# Reading a Nanobody Interface on a Phage Head Closure Protein

The target is a phage head closure protein from Oscillospiraceae.

Target sequence: MCDFDTPVKLIAVTVTGRDDIGNPIRKETVTAVWAQLKSITRAEFQAAGAIGLKPSMLVVVPEADYNSETLVELDDVRYTVYRTFLAGENRELYVIGKGGEADVSKGG

Starting nanobody, numbered sequentially from its first residue: QVQLVESGGGSVQPGGSLRLSCVVSGYTVSDLLIGWFRQVPGKGLEWVSGINTYKGRTYYADSVKGRFTISQDNAKNTVYLQMNSLKPEDTAMYYCAALPLVSDSSDNPFYWGKGTQVTVSS

In silico complex, binder last:
């Protein structure tokens, strides 16, 4: 039983057309939900780091409230959902913030 | 432009009941994500209860589960918090707060009422 004590905004972005010079026109649909915030486990932090990601947190929402949004906003900060997991009646959203993507330098 | 006005606070003895109201103006209550928070002076805000007014799903902190009930009345544009079996630790200023459930911009602020005091003491 989880406490869904945190209001978050789930943001879906769609391309609705193109402007006069061919740039995509994007529309955001913002849906507010009650969510539970959890810390990323040590194992998940290590697994994400192996593919160059630095996860910020786990956002848990009821599955019924999730519509495949790829952005989450909390306290005016946007996070990108990099993976999800269905856990019973809830969807776990694994998110990274700006700066959560590791710079990967390749040696020649 | 959205305004939230709380009422229904007061003083009661332990074991008593109160019903708080949050009257919404400038927006339709069924289009809001609404919750109740409380604060004891000198302490941080504590989330108490939330409702997704479109889907009717309700949420409660463990400390109030079974004693408090959140509900809505769309005809009166109002959200309620029925508080039963009140304890001295429920003494706090109670605030309602809301966000639009669905919008085309994330710029909408979280709207807060000014609060209503609840005091539980012998």
């Amino acid at each position: 039983m989880c406490d869904f004590d945190t209001p978050v905004k789930l943001i879906a972005v769609t391309v609705t057309g193109r402007d006069d010079i061919g740039n995509p026109i994007r529309k955001e649909t913002v849906t507010a939900v009650w969510a539970q915030l959890k810390s990323i486990t040590r194992a998940e932090f290590q697994a994400a780091g192996a593919i160059g990601l630095k996860p910020s947190m786990l956002v848990v929402v009821p599955e019924a409230d999730y519509n495949s949004e790829t952005l989450v906003e909390l306290d005016d900060v946007r996070y990108t959902v990099y993976r999800t997991f269905l856990a019973g009646e809830n969807r776990e959203l694994y998110v990274i913030g700006k700066g959560g993507e590791a710079d990967v330098s390749k040696g020649g | 432009q959205v305004q939230l006005v709380e009422s229904g606070g007061g003083s009661v003895q332990p074991g008593g009941s109160l019903r708080l109201s949050c009257v919404v103006s400038g927006y339709t209550v069924s289009d809001l994500l609404i919750g109740w928070f409380r604060q004891v002076p000198g302490k941080g805000l504590e989330w108490v209860s939330g409702i997704n007014t479109y889907k009717g799903r309700t949420y409660y902190a463990d400390s109030v589960k079974g004693r408090f009930t959140i509900s809505q009345d769309n005809a009166k544009n109002t959200v309620y918090l029925q508080m039963n079996s009140l304890k001295p630790e429920d003494t706090a200023m109670y605030y309602c707060a809301a966000l639009p459930l669905v919008s085309d911009s994330s710029d909408n602020p979280f709207y807060w009422g000014k609060g209503t005091q609840v005091t539980v003491s012998s």

Every structure here, and every judgment of better or worse binding, comes from computer modelling and not from a laboratory measurement.

## 1. G35->I/S103->A

What happens when two small binder residues are replaced together? G35, in CDR1, only grazes the target's W34. S103, in CDR3, forms a backbone-to-backbone hydrogen bond with the target's V30. The mutant puts a bulky isoleucine at the first position and an alanine at the second.

The predicted effect is strongly negative, and the parent sequence stays as it was. The model no longer settles on a dependable placement for the mutant, so there are no new contacts to interpret. Isoleucine is far larger than glycine, and crowding near W34 is a plausible cause. Since the two substitutions came together, though, neither can be singled out.

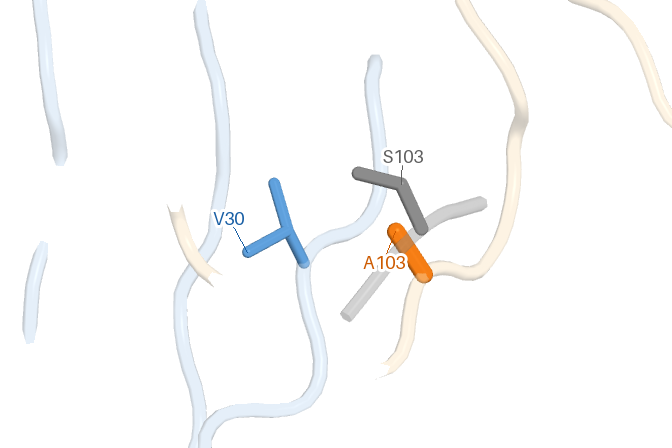
Close-up of S103->A near the target's V30, with the old side chain in gray, the new one in orange and the target in blue. Each close-up shows one of several predicted models, with close polar atoms joined by dashes; only those that persist from model to model count as bonds in the text.

## 2. I34->M/D104->E

What does one extra carbon do to an acidic side chain? D104, in the binder's CDR3, lies at the edge of the target's K27 and E28 without engaging either firmly. The mutant lengthens it to glutamate. It also changes I34, a CDR1 residue that just brushes the target's W34, to methionine.

The predicted effect is positive, so this mutant becomes the parent sequence. E104 now rests against K27 and forms a salt bridge with it, while the backbone of M34 gains a hydrogen bond to W34. Elsewhere, the binder's K65 loses its contact with the target's M1. The longer acid probably reaches the lysine better, but the share owed to each substitution is unknown.

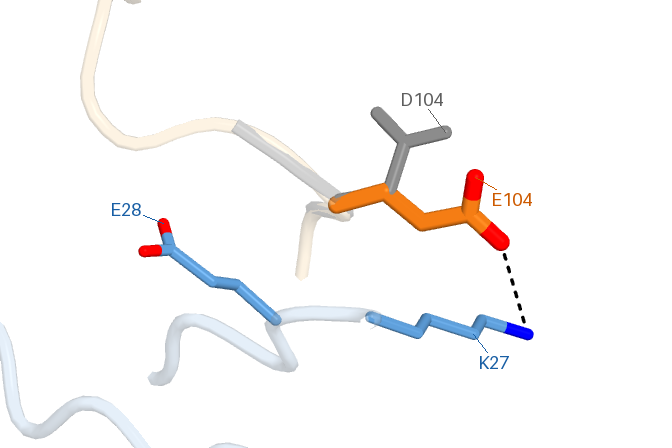
Close-up of D104->E beside the target's K27 and E28.

## 3. F110->M

Does the spot beside the target's P7 call for an aromatic ring? F110, near the end of the binder's CDR3, sits against that proline. Here it is replaced by methionine, which is also hydrophobic but flexible and unbranched, and nothing else changes.

For this single substitution the predicted effect is positive, and M110 is carried forward. The listed contact is the same as before: M110 still lies against P7. The contacts therefore don't explain the gain. A flexible chain may simply suit the proline better than a rigid ring does.

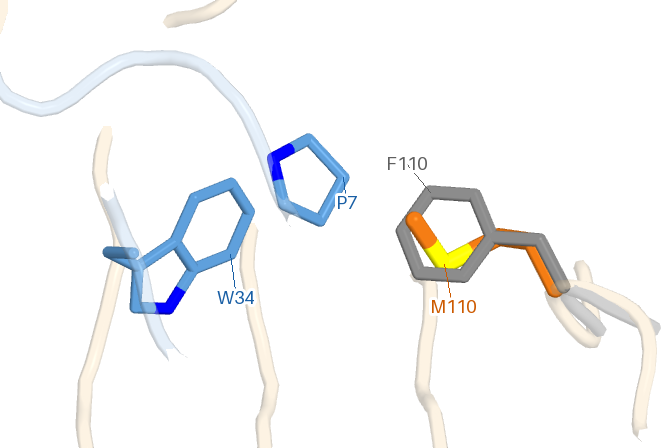
Close-up of F110->M, with the target's P7 and W34 drawn.

## 4. M34->I/I51->Y/Y54->L/L101->I

How does the interface respond to four changes among largely hydrophobic residues? In the parent sequence, M34 (CDR1) and I51 (CDR2) each make a backbone hydrogen bond to the target's W34. L101 (CDR3) pairs backbone to backbone with the target's A32, and Y54 (CDR2) has no lasting contact with the target. The mutant returns position 34 to isoleucine and installs Y51, L54 and I101.

Taken together, the four substitutions have a positive predicted effect, and all of them join the parent sequence. I34 and I101 keep the backbone hydrogen bonds of their predecessors. Y51 loses its own and now merely skims W34, and L54 still touches nothing steadily. The contacts offer no clear reason for the improvement, and no single substitution can claim it.

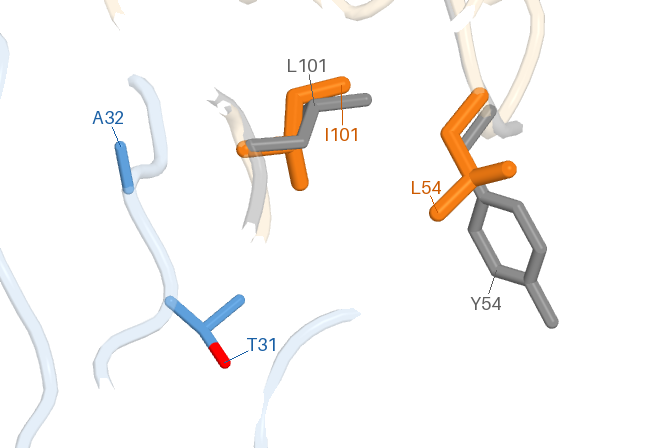
Close-up of L101->I and Y54->L, with the target's T31 and A32 drawn.

## 5. I34->L/G50->V

Can the binder residues facing the target's W34 be reshaped without adding any polarity? I34, in CDR1, gives W34 a backbone hydrogen bond. G50, in CDR2, comes only marginally close to the same tryptophan. The mutant carries leucine at 34 and valine at 50.

The predicted effect is strongly negative, and the parent sequence is kept. No trustworthy binding arrangement emerges from the model. Valine adds bulk where glycine had no side chain, which may leave too little room, but the leucine could equally be involved.

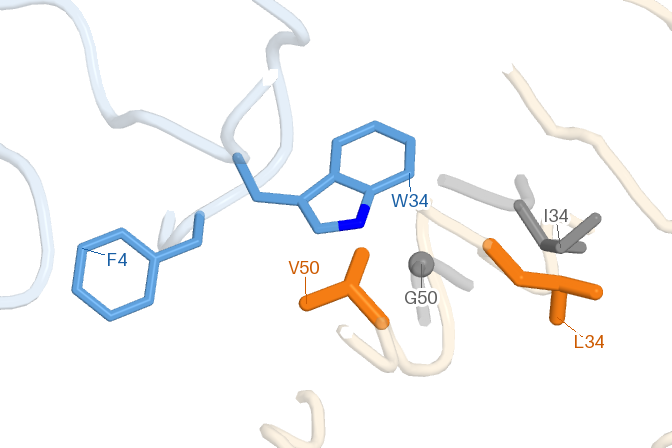
Close-up of I34->L and G50->V near the target's F4 and W34.

## 6. Y51->H/Y59->R/S106->I/N108->L

What if polar and greasy residues trade places across CDR2 and CDR3? Y51 skims the target's W34, while Y59 lies against F4 and W34. S106 is busy: its backbone bonds to K9, it touches V30, and it forms hydrogen bonds to E73 and R78. N108 offers a backbone hydrogen bond to K9. Histidine, arginine, isoleucine and leucine replace them, in that order.

This mutant is set aside, its predicted effect being strongly negative. The model finds no reliable pose. Isoleucine has no polar group with which to replace serine's hydrogen bonds, and arginine brings charge to a hydrophobic contact. Either may contribute, but four simultaneous changes hide the main culprit.

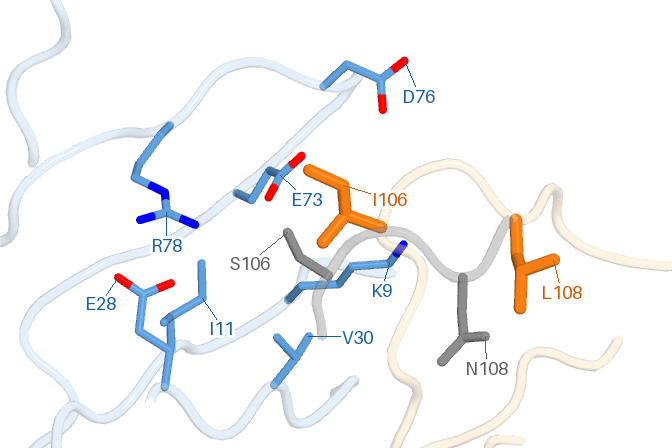
Close-up of S106->I and N108->L, with target residues including K9, V30, E73 and R78.

## 7. L33->F/S105->T

Would a larger hydrophobic group serve better in CDR1? L33 sits against the target's A32, V33 and W34. In CDR3, S105 does no more than brush V30. The mutant has phenylalanine at 33 and threonine at 105.

Despite an apparently fuller contact, the predicted effect is strongly negative, and L33 and S105 remain. F33 keeps all three neighbors and adds P7, while T105 touches V30 as lightly as serine did. However, the neighboring I34 loses its backbone hydrogen bond to W34. The bulkier ring may disturb that neighbor, though the threonine has not been ruled out.

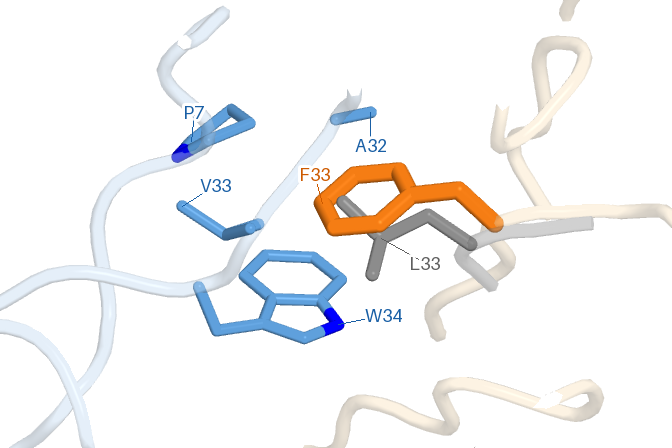
Close-up of L33->F, with the target's P7, A32, V33 and W34 drawn.

## 8. N52->D

What does a negative charge do at position 52? N52, in the binder's CDR2, lies at the fringe of the target's W34 and D65. The only substitution is to aspartate, which is nearly the same size but charged.

The predicted effect is neutral, and the parent sequence retains asparagine. D52 now sits close to D65, which has the same charge, while the binder's K55 gains a salt bridge with D65. The new attraction may offset the repulsion.

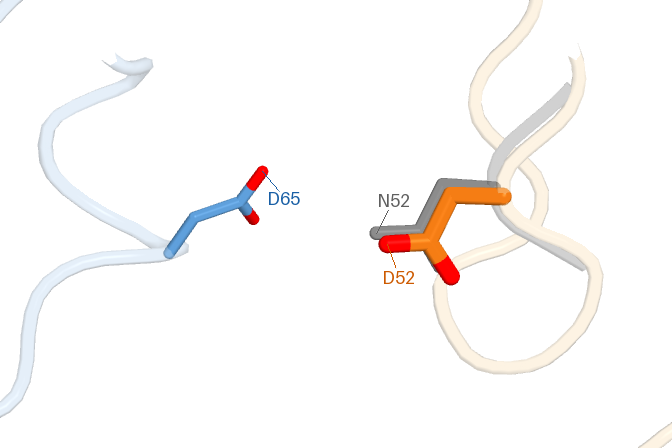
Close-up of N52->D near the target's D65.

## 9. P100->T/N108->S

How much do the side chains at these two CDR3 positions matter? P100 has only slight contact with the target's A32. N108 meets K9 through a backbone hydrogen bond. The mutant swaps in threonine and serine.

Little changes: the predicted effect is close to zero, and neither substitution is adopted. S108 preserves the backbone hydrogen bond to K9, and T100 is as peripheral as proline was. The binder's L99 does lose its contact with K9. Because position 108 works through its backbone, a different small polar side chain there may cost little.

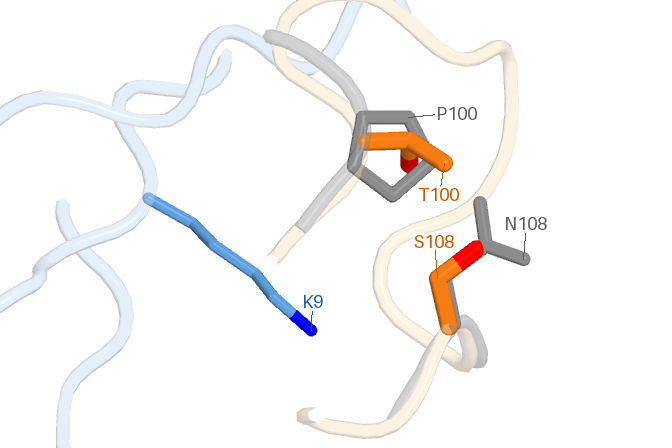
Close-up of N108->S and P100->T, with the target's K9 drawn.

## 10. Y59->S/L99->F/S103->R/E104->D

What follows from altering one CDR2 residue and three in CDR3? Y59 rests on the target's F4 and W34, and L99 on K9 and A32. S103 pairs with V30 backbone to backbone, and E104 holds a salt bridge with K27. They become serine, phenylalanine, arginine and aspartate.

The predicted effect is strongly negative, so the parent sequence is unchanged. The model cannot place this mutant with confidence. Serine is too small to replace tyrosine's broad surface, and aspartate is shorter than the glutamate that reaches K27. Both are reasonable suspects, but nothing here separates them from the other two changes.

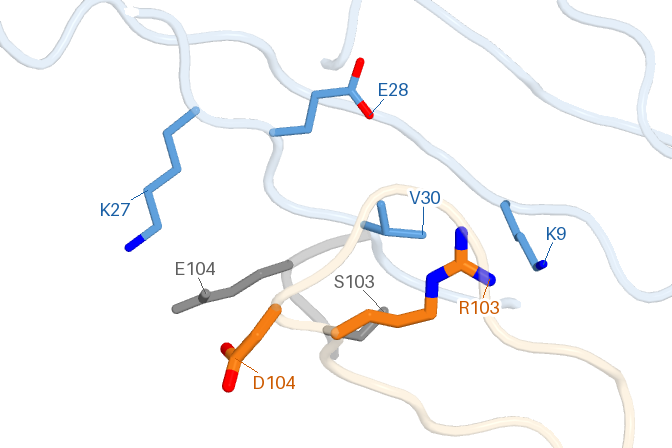
Close-up of S103->R and E104->D, with the variant laid onto the earlier pose and the target's K9, K27, E28 and V30 drawn.

## 11. R57->H

Can histidine stand in for arginine in CDR2? R57 lies along the target's P62 and forms a salt bridge with D65. This mutant tests the replacement alone.

The answer leans toward no: the predicted effect is negative, and R57 stays. H57 still makes a hydrogen bond to D65, but the salt bridge and the contact with P62 are gone. Histidine is shorter and usually carries less positive charge, which probably makes it a weaker partner for an acid.

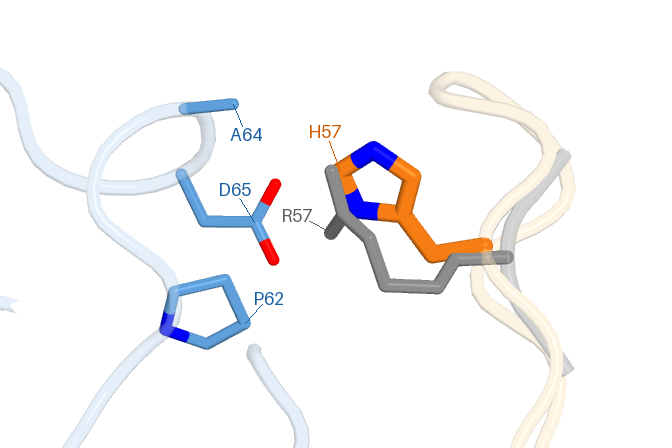
Close-up of R57->H, with the target's P62, A64 and D65 drawn.

## 12. Y59->V

Is it enough for position 59 to be hydrophobic? The parent's Y59, in CDR2, sits against the target's F4 and W34. Valine takes its place, with no other change.

The predicted effect is strongly negative, and tyrosine is retained. V59 still touches both F4 and W34, so a list of contacts alone would miss the problem. Valine is smaller and has no aromatic ring, and it likely covers those two aromatic residues less well.

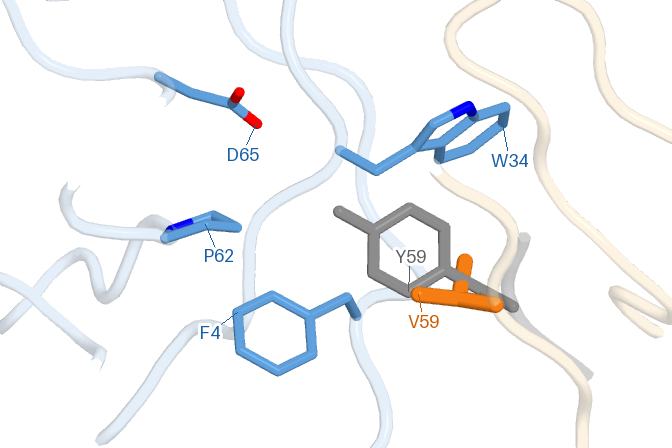
Close-up of Y59->V, with the target's F4, W34, P62 and D65 drawn.

## 13. V102->F

Does a large aromatic group help in the middle of CDR3? V102 makes only glancing contact with the target's T29, V30 and T31. The mutant replaces it with phenylalanine.

No meaningful predicted effect appears, positive or negative, and valine remains in the parent sequence. F102 does settle against T31, so a new contact forms without a matching gain. Position 102 may lie too far toward the edge for added size to count.

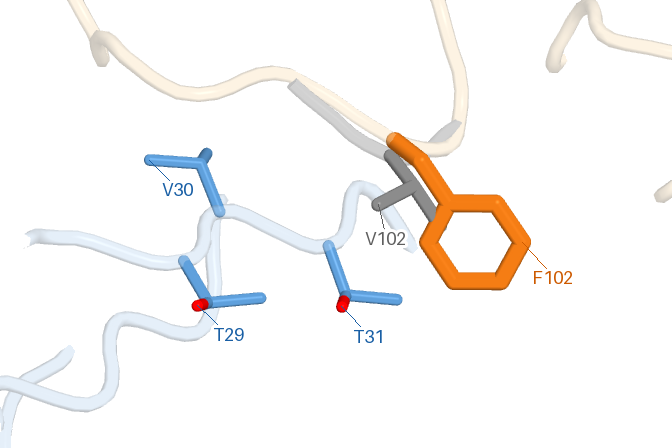
Close-up of V102->F near the target's T29, V30 and T31.

## 14. P100->L

What if the proline at position 100 gives way to a flexible hydrophobic residue? P100, in CDR3, barely meets the target's A32. Leucine is the sole substitution.

The predicted effect is again about neutral, and P100 is kept. L100 has the same marginal contact with A32, while the neighboring L99 no longer touches K9. A side chain with so little contact probably has little influence on the interface.

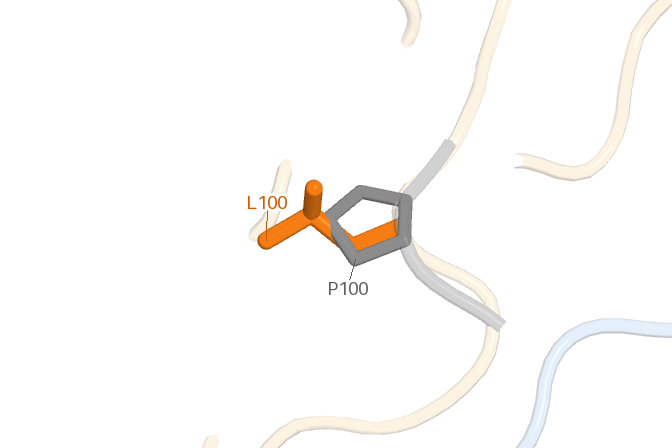
Close-up of P100->L, with no target residue close enough to be drawn.

## 15. I34->G/G50->I/L99->Y/S106->T

What becomes of the interface when size is removed at one position and added at three others? I34 gives the target's W34 a backbone hydrogen bond, and G50 lies just within reach of that residue. L99 covers K9 and A32. S106 bonds to K9 through its backbone, touches V30, and forms hydrogen bonds to E73 and R78. The replacements are glycine, isoleucine, tyrosine and threonine.

A strongly negative predicted effect follows, and the parent sequence stands. The modelled complex has no dependable arrangement. Isoleucine at 50 introduces bulk where there was none, a likely source of trouble. Even so, the mutant cannot show whether threonine, which keeps serine's hydroxyl, would be acceptable by itself.

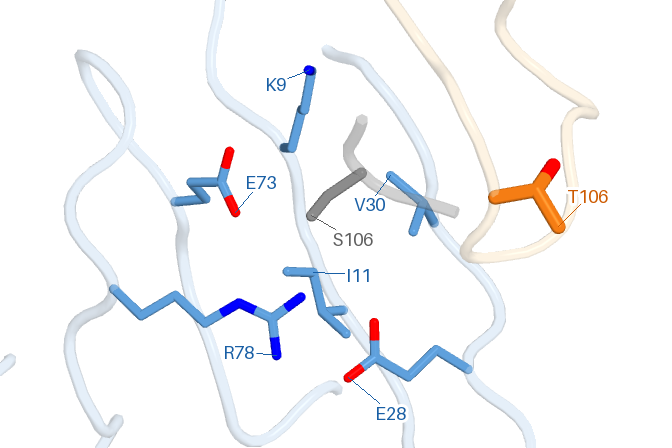
Close-up of S106->T, with the variant laid onto the earlier pose and target residues including K9, V30, E73 and R78.

## 16. Y59->I/L99->F

Can hydrophobic bulk be moved from CDR2 to CDR3? Y59 lies on the target's F4 and W34, and L99 on K9 and A32. The mutant trades the tyrosine for isoleucine and the leucine for phenylalanine.

The predicted effect is strongly negative, and both original residues stay. The whole binder shifts. I59 keeps F4 but loses W34, while F99 adds P7 to its contacts. The binder's W47 gains a side-chain hydrogen bond to the backbone of F4 but leaves W34, K55 loses its hydrogen bond to the backbone of A64, and R57 comes away from P62. Losing the aromatic ring at 59 may weaken the hold on W34, although F99 could also drive the shift.

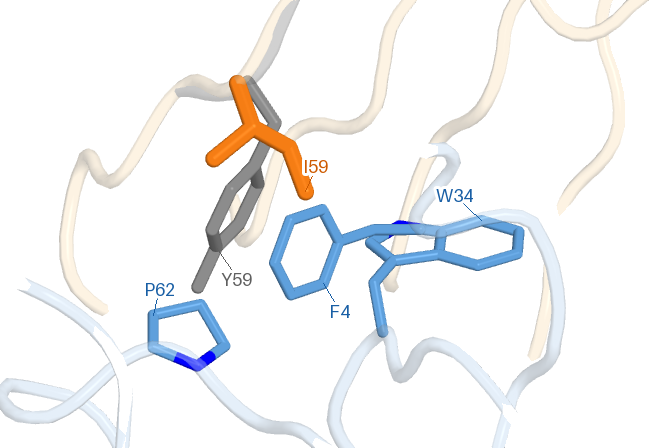
Close-up of Y59->I, with the old binder laid onto the new pose and the target's F4, W34 and P62 drawn.

## 17. L33->S/N52->F/R57->L/V102->A

What does exchanging polar and hydrophobic character do at four positions? L33 sits against the target's A32, V33 and W34, and N52 grazes W34 and D65. R57 contacts P62 and forms a salt bridge with D65, while V102 lightly touches T29, V30 and T31. Serine, phenylalanine, leucine and alanine take over.

The mutant is not carried forward: its predicted effect is strongly negative, and the model gives no firm pose. Serine offers little hydrophobic surface, and leucine cannot form a salt bridge with D65. Those losses could well matter, but the combination does not rank them.

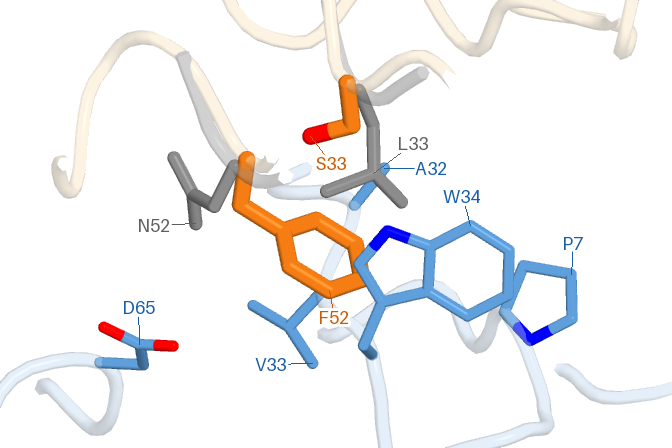
Close-up of L33->S and N52->F, with the variant laid onto the earlier pose and the target's P7, A32, V33, W34 and D65 drawn.

## 18. R57->E/I101->S

What if the charge at position 57 is reversed? R57 pairs with the target's D65 and lies on P62. I101, in CDR3, shares a backbone-to-backbone hydrogen bond with A32. The mutant carries glutamate and serine instead.

The predicted effect is negative, and the parent sequence is retained. S101 keeps the backbone hydrogen bond to A32, whereas E57 places a negative charge close to D65. Repulsion between the two acids is the likelier explanation, but the serine substitution may also contribute.

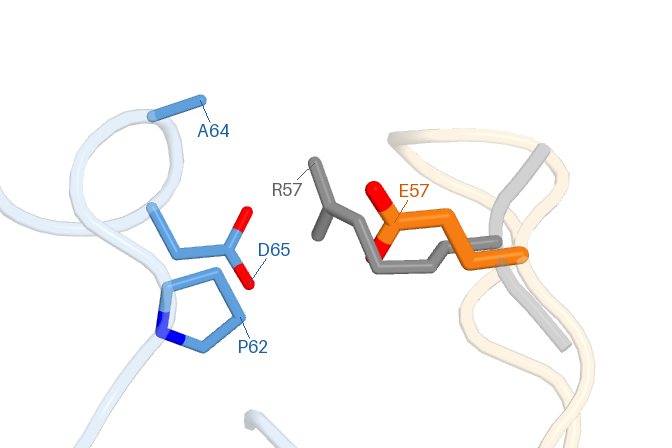
Close-up of R57->E, with the target's P62, A64 and D65 drawn.

## 19. M110->L

Does it matter which flexible hydrophobic residue faces the target's P7? M110, in CDR3, rests against that proline. Leucine replaces it as the only change.

The predicted effect is essentially neutral, and methionine is kept. L110 holds the same contact with P7, and the binder's L33 also touches that proline. Both side chains are hydrophobic and of similar size, which probably makes them nearly interchangeable here.

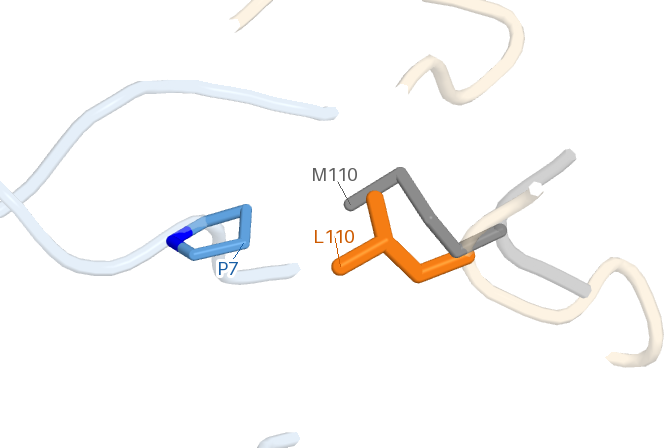
Close-up of M110->L beside the target's P7.

## The best design

The overall best is the mutant from trial 4. It differs from the starting nanobody by I51->Y, Y54->L, L101->I, D104->E and F110->M. Compared with that start, the predicted effect is strongly positive, and the modelled interface is confident.

Final sequence: QVQLVESGGGSVQPGGSLRLSCVVSGYTVSDLLIGWFRQVPGKGLEWVSGYNTLKGRTYYADSVKGRFTISQDNAKNTVYLQMNSLKPEDTAMYYCAALPIVSESSDNPMYWGKGTQVTVSS

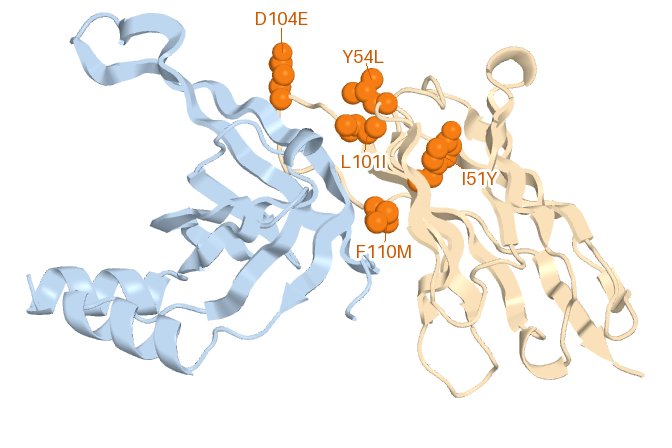
The whole final complex, with the target in pale blue, the binder in pale orange and the side chains that differ from the start shown as orange spheres.

## What this target wants from a binder

The predictions favor a hydrophobic center around the target's F4, A32 and W34. Y59 is its clearest requirement: valine alone is strongly unfavorable, and the mutants with isoleucine, serine or arginine there also fare badly, though alongside other changes. An aromatic residue is the safest choice. L33 and L99 suit their places as medium-sized hydrophobic residues, but their replacements were only tested in combinations. At position 110, beside P7, methionine is favored over phenylalanine, and leucine does about as well.

Around this center, charge should complement the target. Position 57 favors arginine, facing D65: histidine alone is worse, and the mutant with glutamate is also worse. Position 104 appears to favor glutamate, which can reach K27, although its benefit was never isolated.

CDR3 also holds the target's strand through its backbone, at S103, I101, S106 and N108. Side chains may vary where that pairing survives, as serine at 108 suggests. S106 adds hydrogen bonds to E73 and R78, so a small hydroxyl-bearing residue is a sensible default, though an untested one by itself.

The main things to avoid are an acid at 57 and the loss of the aromatic ring at 59. Bulk at G35 or G50 also deserves caution, since every mutant that added it lost its dependable pose, always with other substitutions present. Positions 100 and 102 seem to offer little: changes there are neutral when made alone. A new contact is not a gain in itself, and a preserved one is no guarantee.